Designing a minibinder against Mesoplasma dihydrofolate reductase

Target, dihydrofolate reductase from an unclassified Mesoplasma: MITLIWAQTKKKVIGKDHQLPWKLVDEMKHFQQQTLNKSVLMGRKTWDALHIQPLPGRKNIVLTHQSRNNFPHQVEVITNLDSFLEQYTNQVEELMIIGGREVFDQVIKKANKLVVSIIDQDYPGDTYAPEIDPKVWKVVETKVYPEFSVYTFLRI

Starting minibinder, 71 residues: QPRKTRRERVLDAYFLLMEAHVGDFTEPFTDREARAIVDAIEILLEHGYVSPAPRRAFLRGLAEHQRRMAQ

Predicted starting complex, target first:
């Protein structure tokens, strides 16, 4: 099962200068709850932006052409995304795709679920979320928090 | 009371640090809170999660935050 998870503003901003533009404790806790005890896949830029490397309590996978030797031994480094994703196709075990934009764009066609936080306040940014095609994706759950709302989408 | 496992101690330390980084605290950290944050960093370093350079930058940010809130 392949799930994309991200947070964006209403104008689809997901980052600025390789960081989140907002600081929302409950959104951080939501991310941790959704990803804990699962495998997480990210691009190199997202890996570099982590304040703590690797993310504790999760199997970390990094998509990069860089040498394996640049990463801690417990991190899995991959160069071929399609062959890696086959392990999760028609499987119960969930793979969480956590970013960035380039990785989202490559995986979204094979994903089963999107978990998207919409931040109520506007923030300027330089990185944007992928388009969510309403012909492909249907909202099946909404959870409202004081400063953001979480939308869960399933593939139609 | 059950003893915390190694995994639980690591996750508790991680969550404490992320809450301290993300939180918008209006009051300065007490000495006890500041010590708990430093202890959490040491737990993560002992288990291979945080490099020394990010740790030093994080500690400098916390110290600056504490000075501003104490004025």
């Amino acid at each position: 099962m392949i799930t994309l998870i991200w947070a964006q503003t209403k104008k689809k901003v997901i980052g600025k200068d390789h960081q989140l533009p907002w600081k929302l404790v409950d959104e951080m806790k939501h991310f941790q709850q959704q990803t804990l005890n699962k495998s997480v896949l990210m691009g190199r830029k997202t890996w570099d932006a982590l304040h703590i490397q690797p993310l504790p309590g999760r199997k970390n996978i990094v998509l990069t052409h860089q040498s394996r030797n640049n990463f801690p031994h417990q991190v899995e480094v991959i160069t071929n995304l399609d062959s890696f994703l086959e392990q999760y196709t028609n499987q119960v075990e969930e793979l969480m795709i956590i970013g960035g934009r380039e990785v989202f764009d490559q995986v979204i066609k094979k994903a089963n679920k999107l978990v998207v936080s919409i931040i109520d306040q506007d923030y300027p940014g330089d990185t944007y979320a992928p388009e969510i095609d309403p012909k492909v994706w249907k909202v099946v759950e909404t959870k409202v928090y004081p400063e953001f709302s979480v939308y869960t989408f399933l593939r139609i | 009371q059950p003893r915390k496992t190694r995994r639980e101690r690591v996750l508790d330390a991680y969550f404490l640090l992320m809450e301290a980084h993300v939180g918008d605290f209006t009051e300065p950290f007490t000495d006890r809170e500041a010590r708990a944050i430093v202890d959490a960093i040491e737990i993560l370093l002992e288990h291979g999660y945080v490099s020394p350079a990010p740790r030093r930058a994080f500690l400098r940010g916390l110290a600056e935050h504490q000075r501003r809130m104490a004025q």

The target site comprised helical residues V25, M28, K29, Q32 and D48, and loop residues K23, L24, L36, N37 and L50 through R58. The starting binder lay against it mainly through helix 1, with help from L44 in helix 2 and loop residues Y49 and V50. All structures and outcomes here came from computer prediction, and none was measured in an experiment.

Trial 1. D39E with V50L gave a better predicted binder than the start, and both were carried forward. Position 39, in helix 2, had no steady target contact with either side chain. Leucine at loop position 50 packed against target I52 as valine had, perhaps fitting better with its extra carbon. Binder D24 also gained a salt bridge to target K23, and binder V22 reached target M28. Neither substitution could be credited alone.

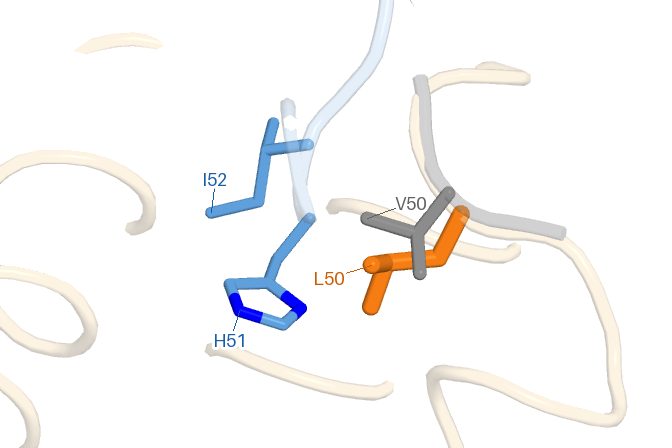
V50L near target H51 and I52, with the old side chain gray, the new one orange and target residues blue. These views use one predicted model apiece and draw its polar contacts as dashes; some don't hold up in repeat predictions, and the text doesn't count them.

Trial 2. F15I and L17M, both in helix 1, sharply decreased predicted affinity. Isoleucine kept the contact of F15 with target Q32, but methionine only grazed target I52, against which L17 had packed. Binder Y49 lost I52 too. Looser hydrophobic packing was a plausible cause, though either substitution could have been responsible.

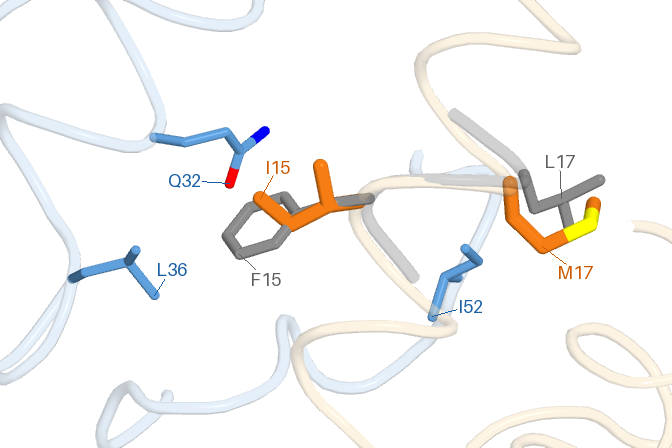
F15I and L17M with target Q32, L36 and I52.

Trial 3. L50P was far inferior to the running best by the score. Leucine had rested on target I52, whereas the variant could not be placed reliably on the target. Proline restricts the backbone and lacks an amide hydrogen, so it may have distorted the binder's loop.

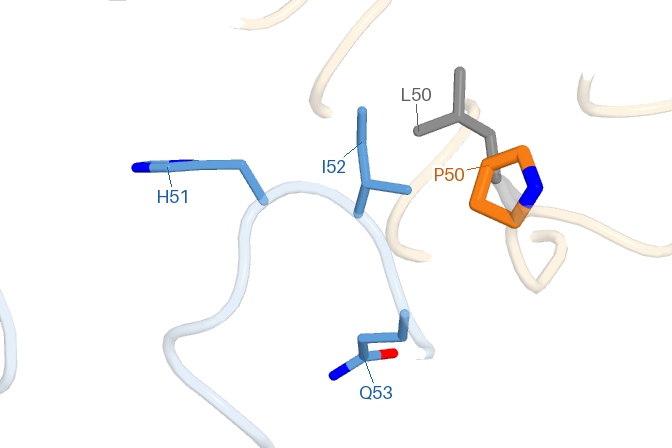
L50P with target H51, I52 and Q53.

Trial 4. D24E with L50W was predicted to bind much more weakly. At loop position 24, glutamate lay against target V25 and gave up the salt bridge to K23. Tryptophan only brushed target I52 and Q53, suggesting that it was too bulky for the space leucine had filled. The two effects could not be separated.

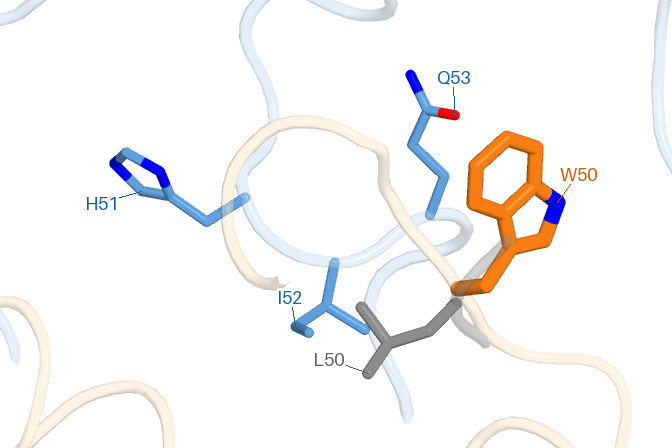
L50W with target H51, I52 and Q53.

Trial 5. Y14L with D24Y made a far poorer predicted binder. In helix 1, Y14 had hydrogen-bonded to target Q32 and packed against Q32, I52 and P56; leucine offers neither its ring nor its hydroxyl. Tyrosine at 24 removed the charge that had paired with target K23. No dependable binding arrangement emerged to show which loss mattered more.

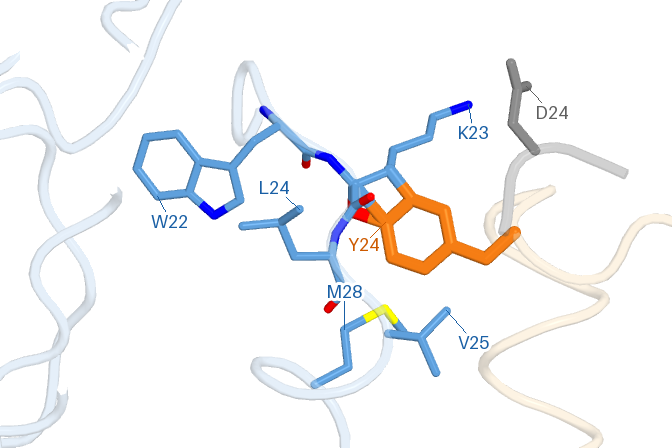
D24Y with target W22, K23, L24, V25 and M28.

Trial 6. L44E was predicted to diminish binding greatly. The helix 2 leucine had packed on target I52, and the variant's position on the target was uncertain. A carboxylate is costly to bury, and probably suited this hydrophobic spot badly.

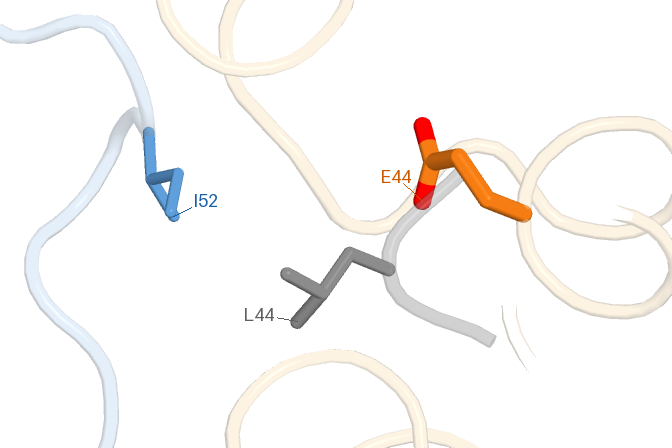
L44E near target I52, with the variant laid onto the earlier design's pose.

Trial 7. With L44V and G48P, predicted affinity decreased steeply. Valine shortened a side chain that had reached target I52, while proline stiffened the loop where glycine had skimmed target Q53 and P54. Either might have disturbed the binder's shape, but the modelled complex was too uncertain to tell.

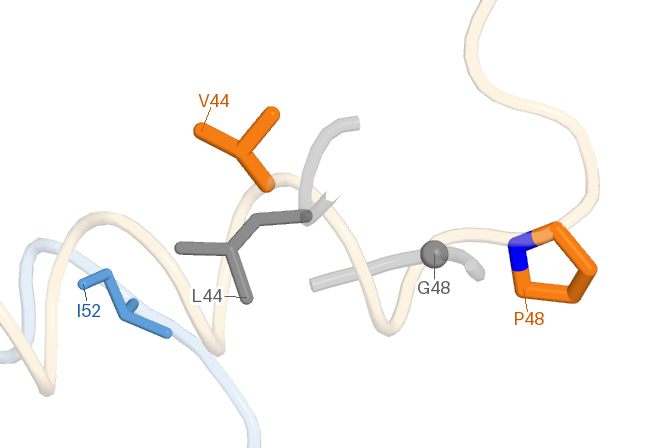
L44V and G48P near target I52, with the variant laid onto the earlier design's pose.

Trial 8. L17F gave a poorer predicted binder. Phenylalanine still packed on target I52, but binder M18 and L44 lost that residue, and binder F58 lost target H51. The larger ring may have crowded its neighbours, at a cost that new hydrogen bonds to target H51 and R58 did not repay.

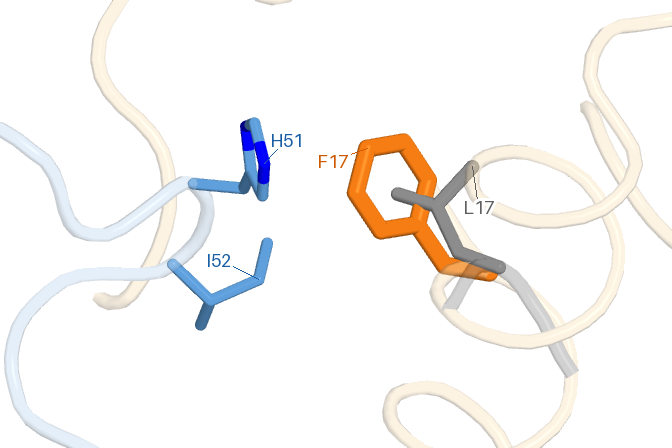
L17F with target H51 and I52.

Trial 9. V22G was predicted to bind far more weakly. This helix 1 valine had nestled among target K23, L24, V25 and M28, where glycine made only glancing contact. Binder L17, M18 and L44 also came away from target I52. Removing the side chain probably left a gap and loosened the helix.

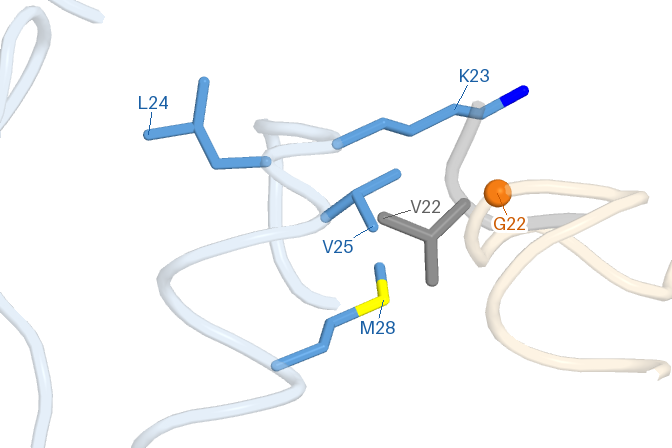
V22G with target K23, L24, V25 and M28.

Trial 10. S51N increased predicted affinity and joined the running best. Neither serine nor asparagine at this loop position touched the target steadily. Binder M18 gained target H51, while binder L17 lost target I52 and binder D24 lost its salt bridge to target K23. These contacts did not explain the gain, but suggested that the salt bridge was dispensable.

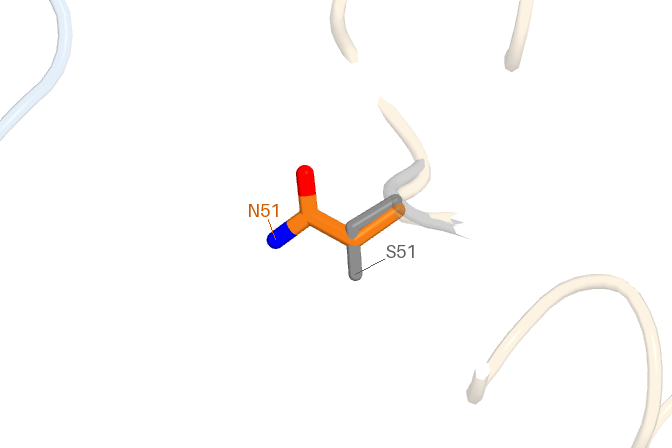
S51N, with no target residue close enough to be drawn.

Trial 11. R7L with H21E was much inferior by the score. In helix 1, R7 had hydrogen-bonded to target N37, which a leucine side chain cannot do, and H21 had packed against target H51 before a charged glutamate replaced its ring. The variant had no trustworthy placement, and neither substitution could be singled out.

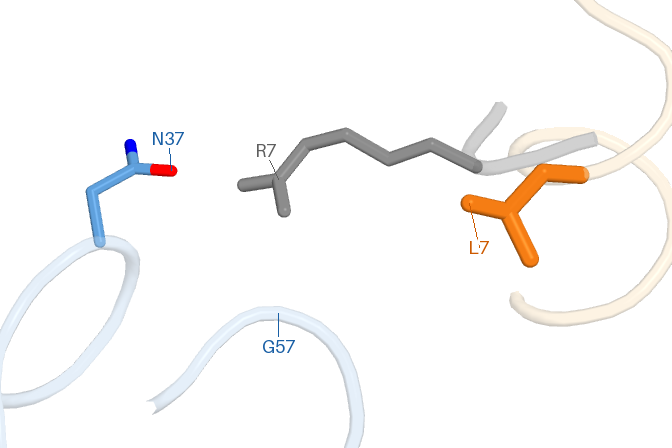
R7L near target N37 and G57, with the variant laid onto the earlier design's pose.

Trial 12. Predicted affinity decreased markedly with E19R. The helix 1 glutamate had packed on target V25 and formed a salt bridge with K29, whereas arginine merely grazed target M28. Reversing the charge probably turned attraction to the lysine into repulsion.

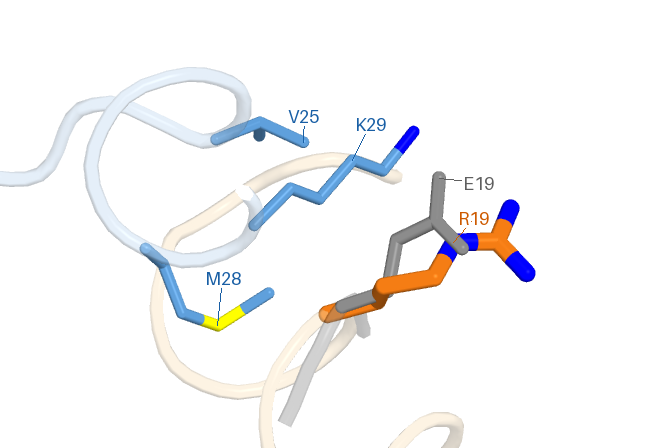
E19R with target V25, M28 and K29.

Trial 13. H21D with V22S yielded a much poorer predicted binder. Aspartate scarcely reached target H51, and serine retained only V25 from valine's target patch. Binder Y49 also lost its backbone hydrogen bond to target Q53. As with V22G, a smaller side chain seemed to cover the patch poorly, although H21D may have contributed.

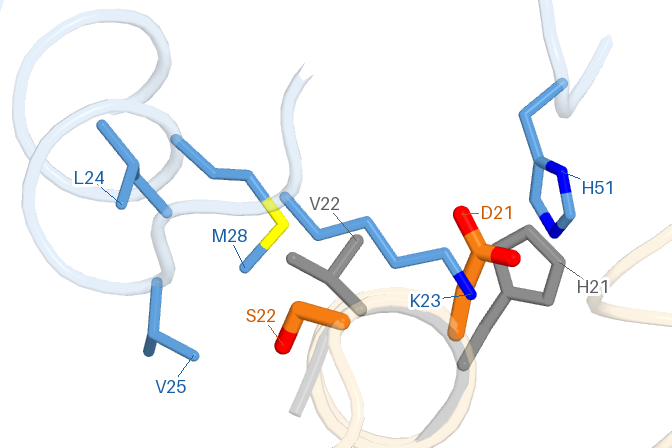
H21D and V22S with target K23, L24, V25, M28 and H51.

Trial 14. P54R was predicted to boost binding and was kept. In helix 3, proline had made only faint contact with target H51. Arginine hydrogen-bonded to the backbone of target D48 and L50, and its long reach and ability to donate bonds to carbonyl oxygens plausibly explained the gain. Binder Y14 also switched its hydrogen bond from target Q32 to R58.

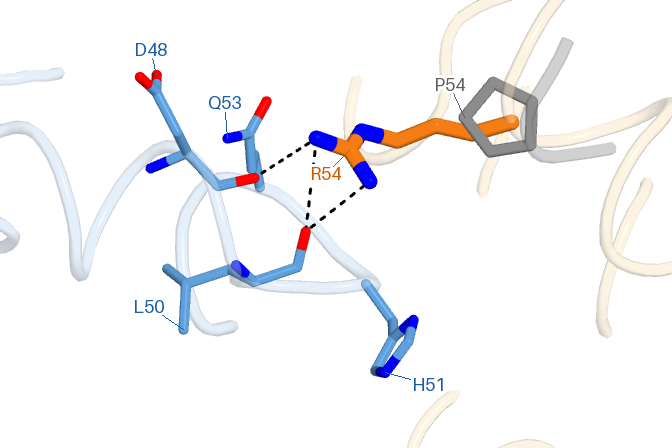
P54R with target D48, L50, H51 and Q53.

Trial 15. L50F was predicted to bind much more weakly than the running best. Phenylalanine still packed on target I52, but binder Y14 lost target R58 and returned its hydrogen bond to Q32. Together with the tryptophan variant, this suggested that an aromatic ring was too large here and shifted the interface.

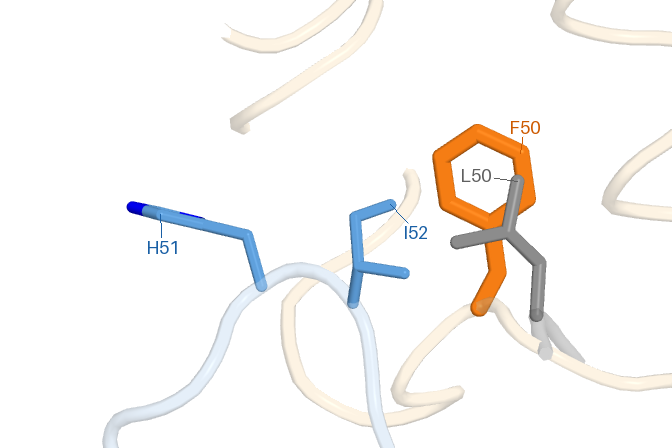
L50F with target H51 and I52.

Trial 16. L11N caused a large decrease in predicted affinity. The helix 1 leucine had packed against target L36 and P56, which asparagine hardly touched. Binder Y14 also lost packing on target R58, and binder R54 lost its bond to target D48. A polar amide was probably a poor match for this nonpolar patch.

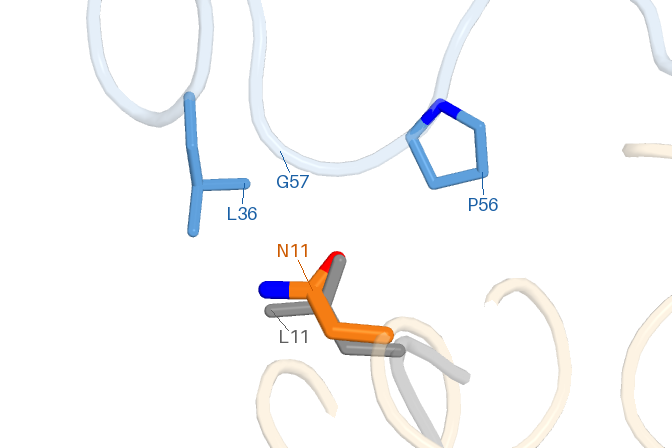
L11N with target L36, P56 and G57.

The best design overall came from trial 14 and carried D39E, V50L, S51N and P54R. It was a far better predicted binder than the start, with a confidently modelled interface.

Final sequence: QPRKTRRERVLDAYFLLMEAHVGDFTEPFTDREARAIVEAIEILLEHGYLNPARRRAFLRGLAEHQRRMAQ

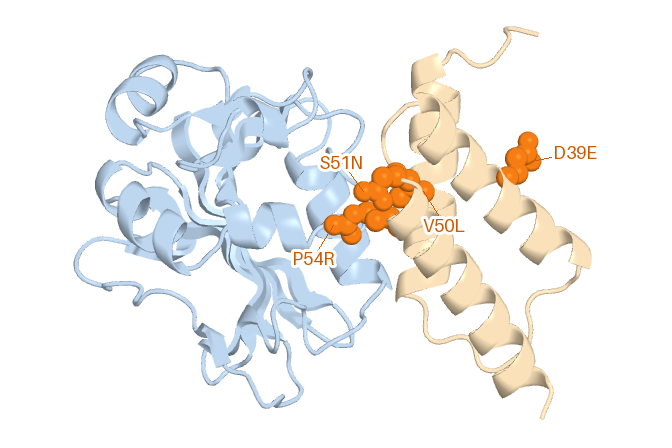
The final complex, with the target pale blue, the binder pale orange and side chains that differ from the start as orange spheres.

The predictions favored close hydrophobic packing around target I52, supplied by binder Y14, M18, Y49, L50 and F58. They favored medium-sized aliphatic side chains on the binder: leucine at 50, leucine at 11 against target L36 and P56, and valine at 22 against target K23 to V25 and M28. Leucines at 17 and 44 also seemed worth keeping, despite leaving the final contacts.

Around this core, the predictions favored an acid at binder 19 facing target K29, and arginine at binder 54 reaching the backbone of target D48 and L50. Binder R7, Y14, F15 and H21 met target N37, R58, Q32 and H51 respectively, but were changed only in pairs, so their individual worth remained uncertain. The predictions disfavored aromatic rings at binder 17 and 50, proline at 50, polar or charged side chains at 11 and 44, a smaller residue at 22, and a positive charge at 19.